# Antibody design against ribosomal protein uL29

The target is large ribosomal subunit protein uL29 from Chloroflexota.

Target sequence: MRVHDVRELNDDQLREELTKAYREYQNLRFRMTTNQLPDTNQPKLVRKSIARLKTIMRERGLDQ

Starting antibody Fv, numbered sequentially along each chain: VH: EVQLVQSGAEVKKPGESLKISCKGSGYTSDIYYLGWVRQMPGKGLEWMGLISPVDGETEYSPSFQGQVTISADKSITTAYLQWSSLKASDTAMYYCARADISMTDTFDSWGQGTLVTVSS VL: DIVMTQTPLSSPVTLGQPASISCRSSQSLVDSDGDTGLSWLQQRPGQPPRLLIYEASSRASGVPDRFSGSGAGTDFTLKISRVEAEDVGVYYCMQSLKSPETFGGGTKVEIK

Here is the predicted structure of the unmutated complex.
């Protein structure tokens, strides 16, 4: 996700998007171990989204 | 204040083992890789690899895969670079750096470097 | 591997004059978010590298505004609008889009 788009999310949307991104990451990890992943950069993009979501949550005092 | 503090200079002989360290402070580690960069005397920078805070997995440059081991403590605030058997060609400056995952893995902070000298 | 090619190899510059450094990648550095995985580093003599520019054009914290980055896709430029004595060193472009991450060969900036 672009940083601009993450900053527009409200607190509940941030939590929801983070949960969704973690699930996507775990799915991609599983597909890589079974050779079903068509794009080797997909896990890196999802990790970047997770990092951006966490950064904004931390700025708002919402992390863990 | 973000700081990456590396272990001190090393003088070694071929065949000896070595483990150098890089300790990060002043930030939370969960969105940053720690990575290692080699600079041979008078040469440019070479990316060696990274260790991920999310799952503890490492990425290696193909040039360094099987040549070194990158590891970290549980919190991934201290990273290590180690050789089981040093060669004279391992003589170089070794930098650790912090990669900001949210900035497309940009190295936004660098350690002071550890000079490793391997001579017979 | 993505090959990063810097020009020139050496850039002697008169104090107060501009400097321009080029970096070209063998592949596009733009990801599906539209972000560019290109950064510029400065290494002063005897010092570790320091981040100047990230994502092609964003200036890192504490970096003077005489440093600017531009470019898109595969062709990038670092400019120093007025070179100061403290700007002496080697400048590297780096791509962080794909593993293995790779550096340009470096450009030495010197004062004449």
């Amino acid at each position: 996700m672009r940083v601009h788009d993450v900053r527009e999310l409200n607190d509940d949307q941030l939590r929801e998007e983070l949960t969704k991104a973690y699930r996507e990451y775990q799915n991609l990890r599983f597909r890589m171990t079974t050779n079903q992943l068509p794009d080797t950069n997909q896990p890196k993009l999802v990790r970047k989204s997770i990092a951006r979501l966490k950064t904004i949550m931390r700025e708002r005092g919402l992390d863990q | 204040e973000v700081q990456l503090v590396q272990s001190g200079a090393e003088v070694k002989k071929p065949g000896e083992s070595l483990k150098i360290s890089c300790k990060g402070s002043g930030y939370t580690s969960d969105i940053y890789y720690l990575g290692w960069v080699r600079q041979m005397p008078g040469k440019g920078l070479e990316w060696m690899g990274l260790i991920s805070p999310v799952d503890g997995e490492t990425e290696y440059s193909p040039s360094f895969q099987g040549q070194v081991t990158i590891s970290a403590d549980k919190s991934i605030t201290t990273a290590y670079l180690q050789w089981s058997s040093l060669k004279a060609s391992d003589t170089a400056m070794y930098y650790c750096a912090r990669a900001d995952i949210s900035m497309t893995d940009t190295f936004d902070s660098w350690g002071q470097g550890t000079l490793v000298t391997v001579s017979s | 591997d993505i090959v990063m090619t810097q020009t020139p190899l050496s850039s002697p510059v008169t104090l107060g004059q501009p400097a321009s450094i080029s970096c070209r990648s063998s592949q596009s550095l733009v990801d599906s978010d539209g972000d560019t995985g290109l950064s510029w580093l400065q290494q002063r003599p005897g010092q570790p590298p320091r981040l100047l520019i990230y994502e092609a054009s964003s200036r890192a914290s504490g970096v003077p505004d005489r440093f600017s980055g531009s470019g898109a896709g595969t062709d990038f430029t670092l400019k120093i609008s007025r070179v100061e004595a403290e700007d002496v060193g080697v400048y590297y472009c780096m791509q962080s889009l794909k593993s293995p991450e790779t550096f340009g060969g470096g450009t030495k900036v010197e004062i004449k």

All structures and binding effects here are computed predictions, not measurements.

## The heavy-chain loops facing target R47 and R29

Step 1. What does Y to D at heavy-chain position 33 do?

Result: The design is expected to be a much stronger binder and becomes the reference, the best design so far and the base for further mutations. Y33 lies against target R47 and hydrogen-bonds to it, whereas D33 forms a salt bridge. Heavy-chain D105 also gains a bridge to R47, suggesting that this arginine favors acidic partners.

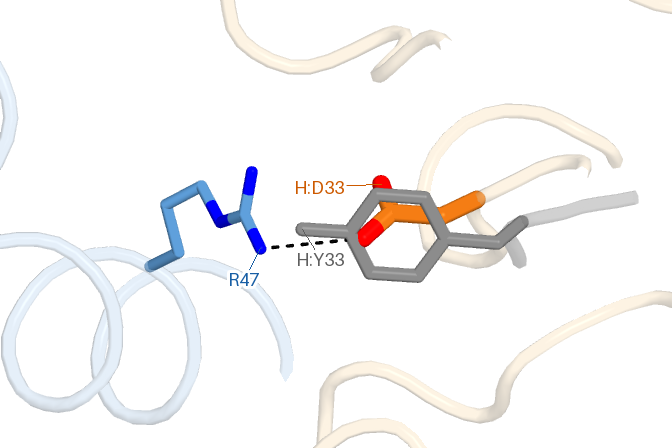
Y to D at heavy-chain position 33 beside target R47, with the old side chain gray, the new one orange and the target blue. In every panel, a dashed line is a polar contact in that particular model; the discussion ignores those that don't recur across predictions.

Step 2. What about E to K at heavy-chain position 57 with D to M at light-chain position 33?

Result: A weaker binder is expected, so the reference stays. K57 puts a positive charge near target R29, while M33 loses the salt bridges to target K48 and R52. Either change could be responsible.

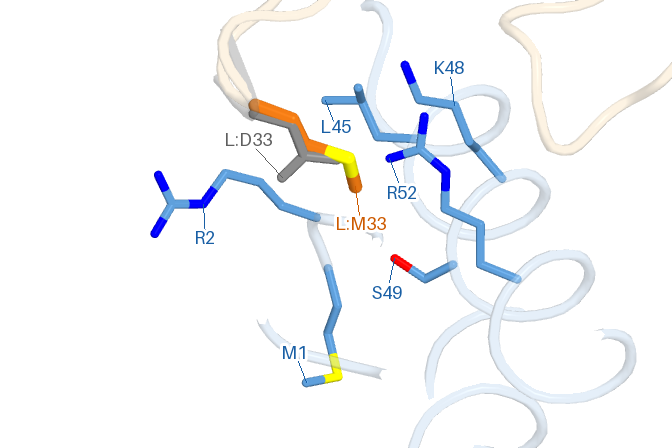
D to M at light-chain position 33, near target M1, K48 and R52.

Step 3. Does V to L at heavy-chain position 54 matter?

Result: Predicted binding is about the same, and V54 stays. Valine touches target Y25 and R47, while leucine keeps only R47. Contacts shift elsewhere too, with no clear net effect.

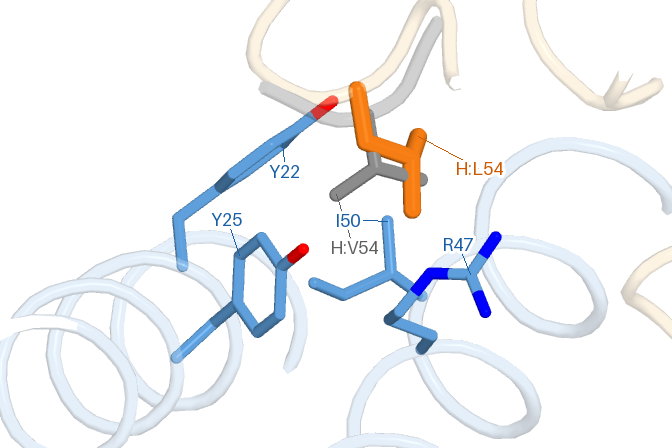
V to L at heavy-chain position 54, near target Y25 and R47.

Step 4. How do heavy-chain D to Y at position 33 and E to S at position 59 fare?

Result: This variant is expected to be a weaker binder and is dropped. Both positions lose their salt bridges to target R47, though Y33 offers a hydrogen bond. This fits a preference for negative charge here.

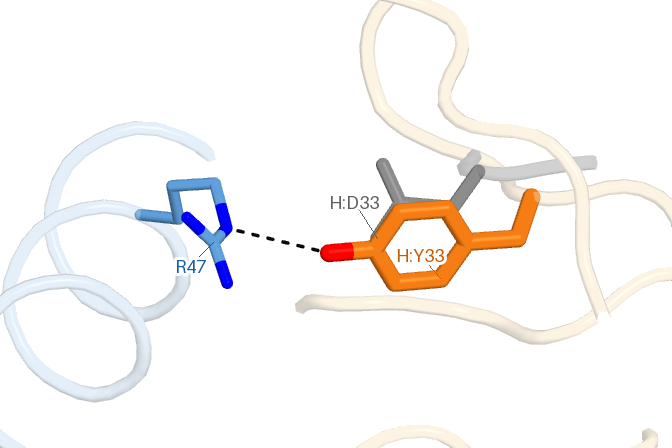
D to Y at heavy-chain position 33, beside target R47.

Step 5. What if D to Y at heavy-chain position 33 accompanies K to E at light-chain position 98?

Result: A much weaker binder is expected, and neither mutation is kept. In the reference, heavy-chain D33 pairs with target R47 and light-chain K98 touches target N41. The variant cannot be placed reliably on the target, so its contacts are unknown.

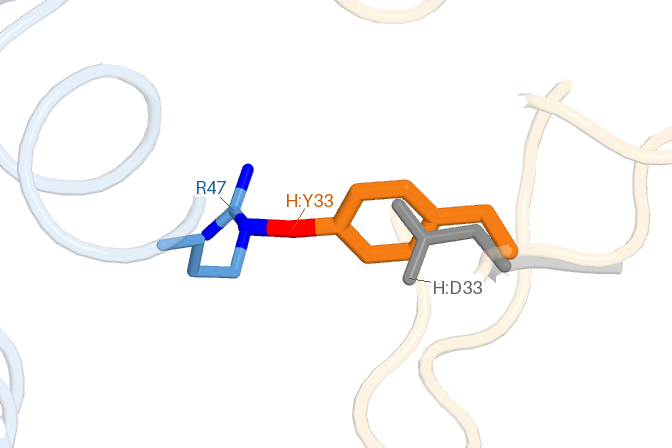
D to Y at heavy-chain position 33, with target R47.

## Heavy-chain CDR3 and the surrounding loops

Step 6. What follows from S to A at heavy-chain position 102?

Result: Binding is expected to be essentially unchanged, and the reference stands. Both residues hydrogen-bond to target R52 through their backbone, so the serine hydroxyl appears dispensable.

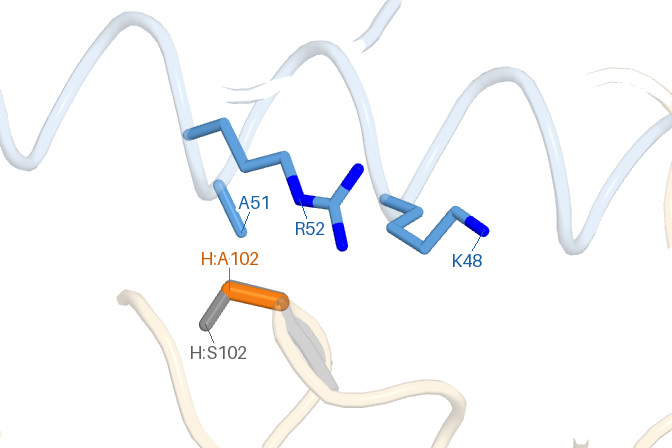
S to A at heavy-chain position 102, near target A51 and R52.

Step 7. And heavy-chain S to A at position 102 together with V to H at position 54?

Result: Predicted binding roughly matches the reference, which stays. H54 only grazes the target, where valine rests against target Y25 and R47. A102 keeps its backbone bond and adds contact with target A51.

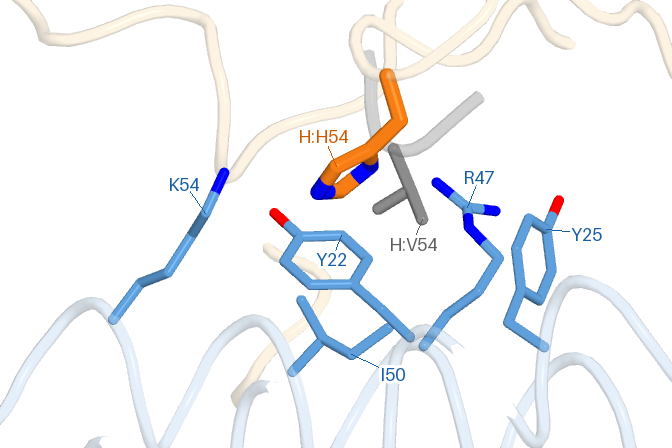
V to H at heavy-chain position 54, near target Y22, Y25 and R47.

Step 8. How does S to F at heavy-chain position 102 compare?

Result: It is expected to be a weaker binder and is set aside. F102 keeps the backbone bond and reaches target V3, R52 and T55, but light-chain D33 no longer lies against target K48. The bulky ring may disturb its neighbors.

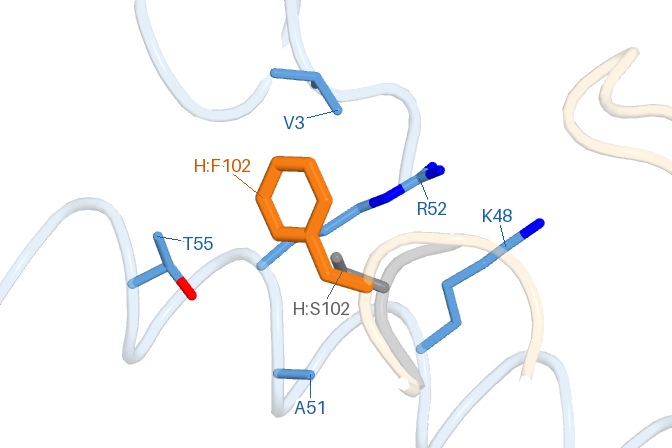
S to F at heavy-chain position 102, near target V3, R52 and T55.

Step 9. What does T to Q at heavy-chain position 104 do?

Result: A comparable binder is expected, so T104 remains. Either side chain merely brushes target K48, which probably explains the indifference.

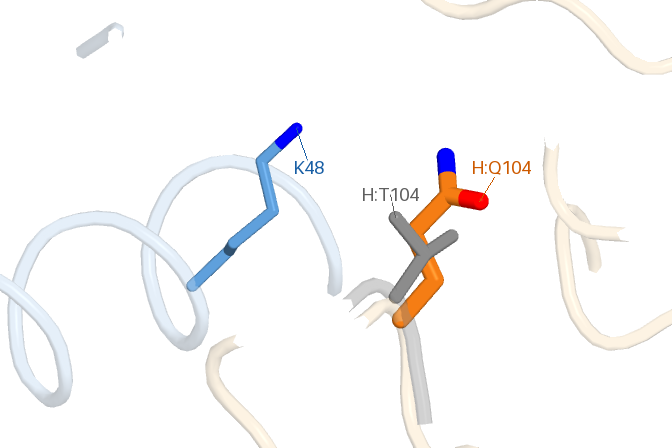
T to Q at heavy-chain position 104, beside target K48.

Step 10. What about light-chain D to Y at position 33 with S to M at position 96?

Result: The design is expected to be a much weaker binder and is discarded. Y33 adds hydrogen bonds to target R2, L45 and S49 but gives up the salt bridges to target K48 and R52. M96 gains a backbone bond to target K44, while heavy-chain D105 loses its bridges to target K44 and R47. The new contacts apparently cannot replace the charge pairs.

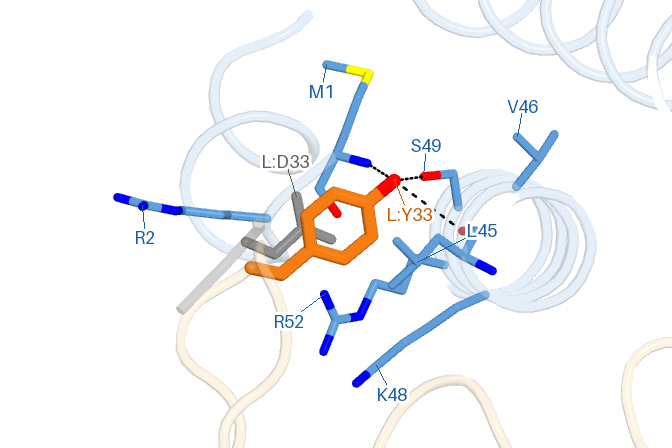
D to Y at light-chain position 33, near target M1, K48, S49 and R52.

## The target surface from Y25 to R58

Step 11. How do heavy-chain D to F at position 55 and E to D at position 59 fare?

Result: A weaker binder is expected, and the reference holds. F55 lies against target Y25, R47 and I50, but loses aspartate's hydrogen bond to Y25 and salt bridge to target R29. D59, perhaps too short, no longer pairs with R47.

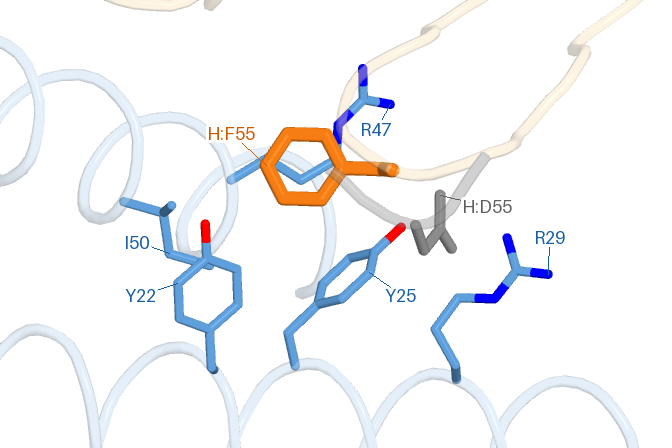
D to F at heavy-chain position 55, near target Y25, R29 and R47.

Step 12. What happens with heavy-chain V to K at position 54 and I to L at position 101?

Result: This pair is expected to give a weaker binder and is dropped. The new lysine leaves target Y25 and R47 and sits near target K54, where repulsion is plausible. L101 still touches R47 but loses target A51.

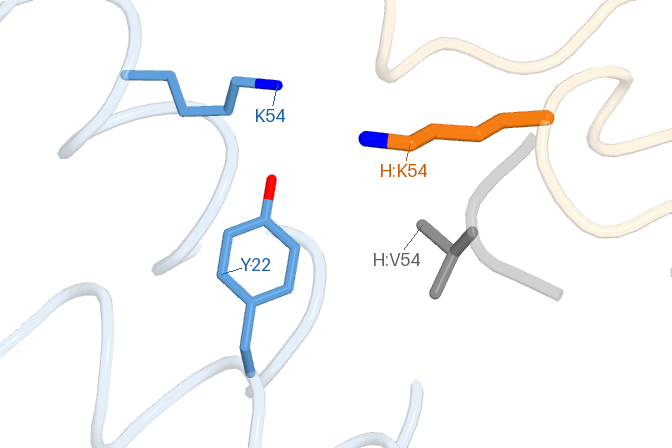
V to K at heavy-chain position 54, near target Y22 and K54, with the old binder overlaid on the new pose.

Step 13. What of heavy-chain I to E at position 31 and T to H at position 104?

Result: The variant is expected to be a weaker binder and is not kept. E31 trades contact with target A51 and K54 for a salt bridge to target R58, and H104 settles against target K48. Lost packing may outweigh the new charge pair, though neither mutation is isolated.

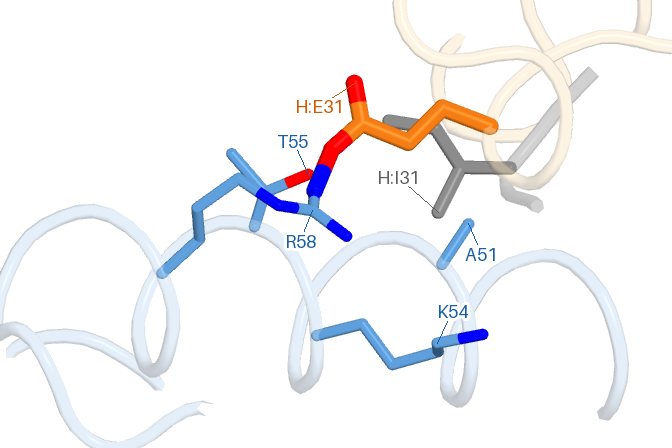
I to E at heavy-chain position 31, near target A51, K54 and R58.

Step 14. And heavy-chain I to G at position 31 with D to L at position 55?

Result: A weaker binder is expected, leaving the reference in place. Glycine loses target K54 and scarcely reaches target A51. L55 touches target R47 instead of bonding to target Y25 and R29. Both losses could contribute.

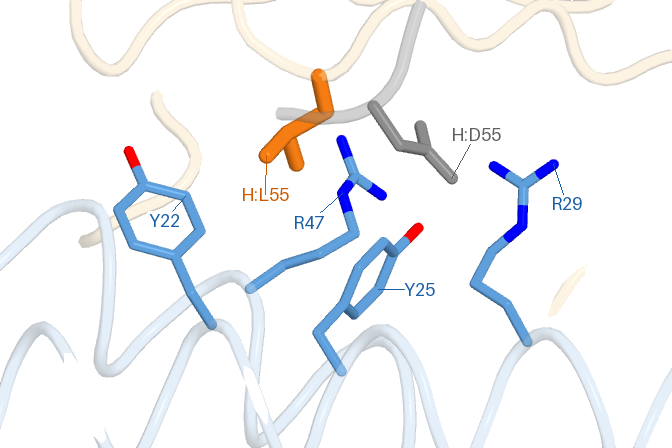
D to L at heavy-chain position 55, near target Y25, R29 and R47.

## The CDR3 loops and heavy-chain position 55

Step 15. What does S to A at heavy-chain position 102 do alongside L to F at light-chain position 97?

Result: This design is expected to be a stronger binder and becomes the reference, carrying both mutations. L97 only skims target N41 and K44, whereas F97 rests against N41. A102 keeps the backbone bond to target R52. Since alanine alone changes little in step 6, the phenylalanine probably supplies the gain.

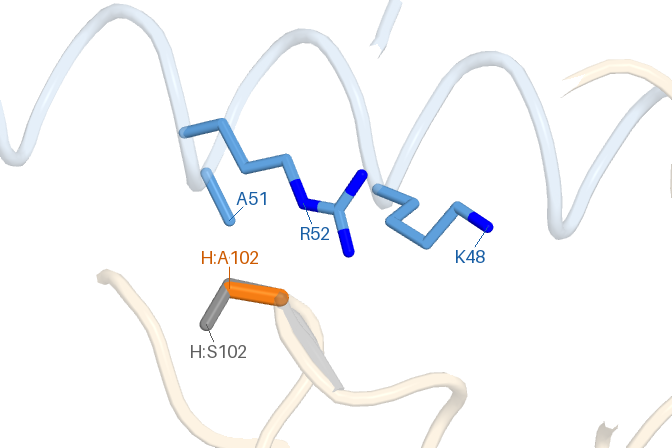
S to A at heavy-chain position 102, near target K48, A51 and R52.

Step 16. How do heavy-chain D to Y at position 55 and I to Y at position 101 compare?

Result: A much weaker binder is expected, and both are dropped. Y55 touches target Y22, Y25 and Q26 but loses the bridge to target R29. Y101 shifts from target R47 toward K48, and heavy-chain I31 loses target A51. Lost charge and added bulk may both matter.

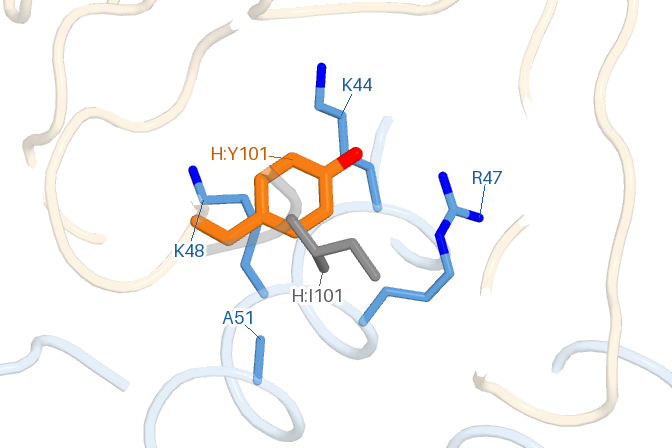
I to Y at heavy-chain position 101, near target R47, K48 and A51.

Step 17. What about D to E at both heavy-chain positions 30 and 55?

Result: Predicted binding is about level, so the aspartates stay. E55 preserves the contacts with target Y25 and R29. E30 keeps target R58, loses target K54 and approaches the like-charged target D63. Heavy-chain D33 also loses its bridge to target R47, and the contacts do not explain why these losses cost so little.

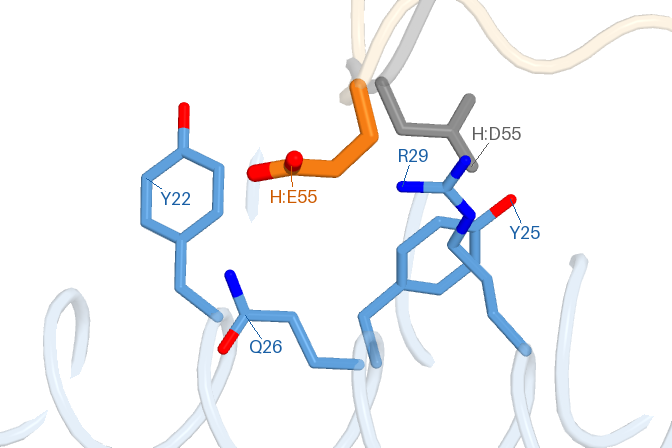
D to E at heavy-chain position 55, near target Y25 and R29.

Step 18. What follows from heavy-chain D to F at position 55 and I to V at position 101?

Result: The variant is expected to be a weaker binder, and the reference stands. V101 retains contact with target R47 and A51, while F55 loses the bridge to target R29. Position 55 is the likelier cause, though it is not tested alone.

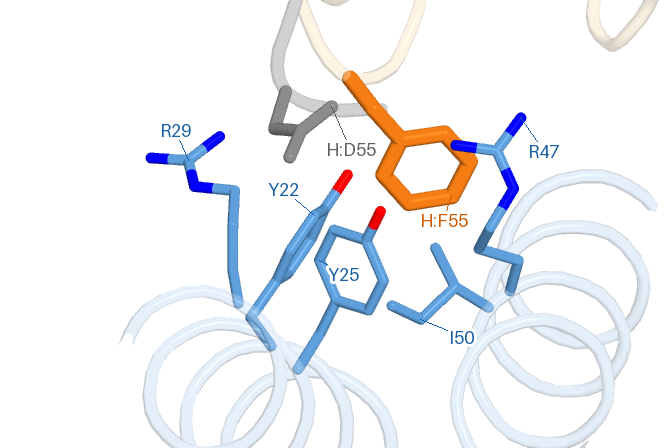
D to F at heavy-chain position 55, near target Y25, R29 and I50.

## The whole interface

The best design comes from step 15 and is expected to be a much stronger binder than the start, with a confidently predicted interface. It carries heavy-chain Y to D at position 33 and S to A at position 102, plus light-chain L to F at position 97.

Final sequence: VH: EVQLVQSGAEVKKPGESLKISCKGSGYTSDIYDLGWVRQMPGKGLEWMGLISPVDGETEYSPSFQGQVTISADKSITTAYLQWSSLKASDTAMYYCARADIAMTDTFDSWGQGTLVTVSS VL: DIVMTQTPLSSPVTLGQPASISCRSSQSLVDSDGDTGLSWLQQRPGQPPRLLIYEASSRASGVPDRFSGSGAGTDFTLKISRVEAEDVGVYYCMQSFKSPETFGGGTKVEIK

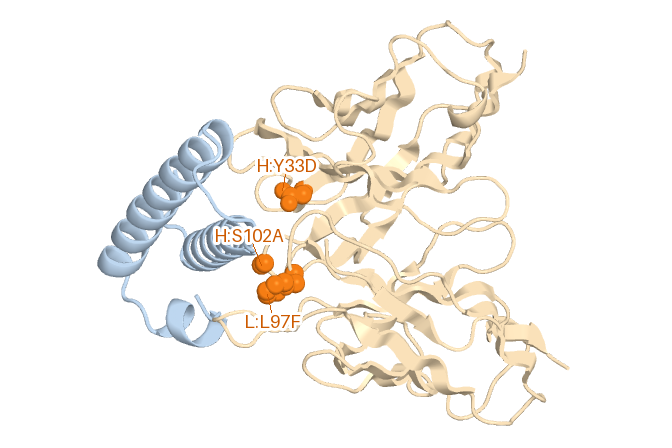
The final complex, with the target pale blue, the binder pale orange and the side chains that differ from the start as orange spheres.

The predictions favor acidic side chains aimed at this target's basic helices. Heavy-chain D33, E59 and D105 surround target R47, heavy-chain D30 meets target K54 and R58, and either D or E at heavy-chain position 55 pairs with target R29. Light-chain D31, D33 and D35 together cover target K48 and R52, while light-chain E101 and heavy-chain D105 hold target K44.

Between these charges, the predictions favor modest nonpolar side chains at heavy-chain positions 31, 54 and 101, although position 54 also tolerates histidine. They prefer a small residue at heavy-chain position 102 and probably an aromatic one at light-chain position 97, against target N41. They disfavor lysine beside the target's positive residues and bulky or nonpolar replacements for salt-bridging acids, even when those replacements add contacts.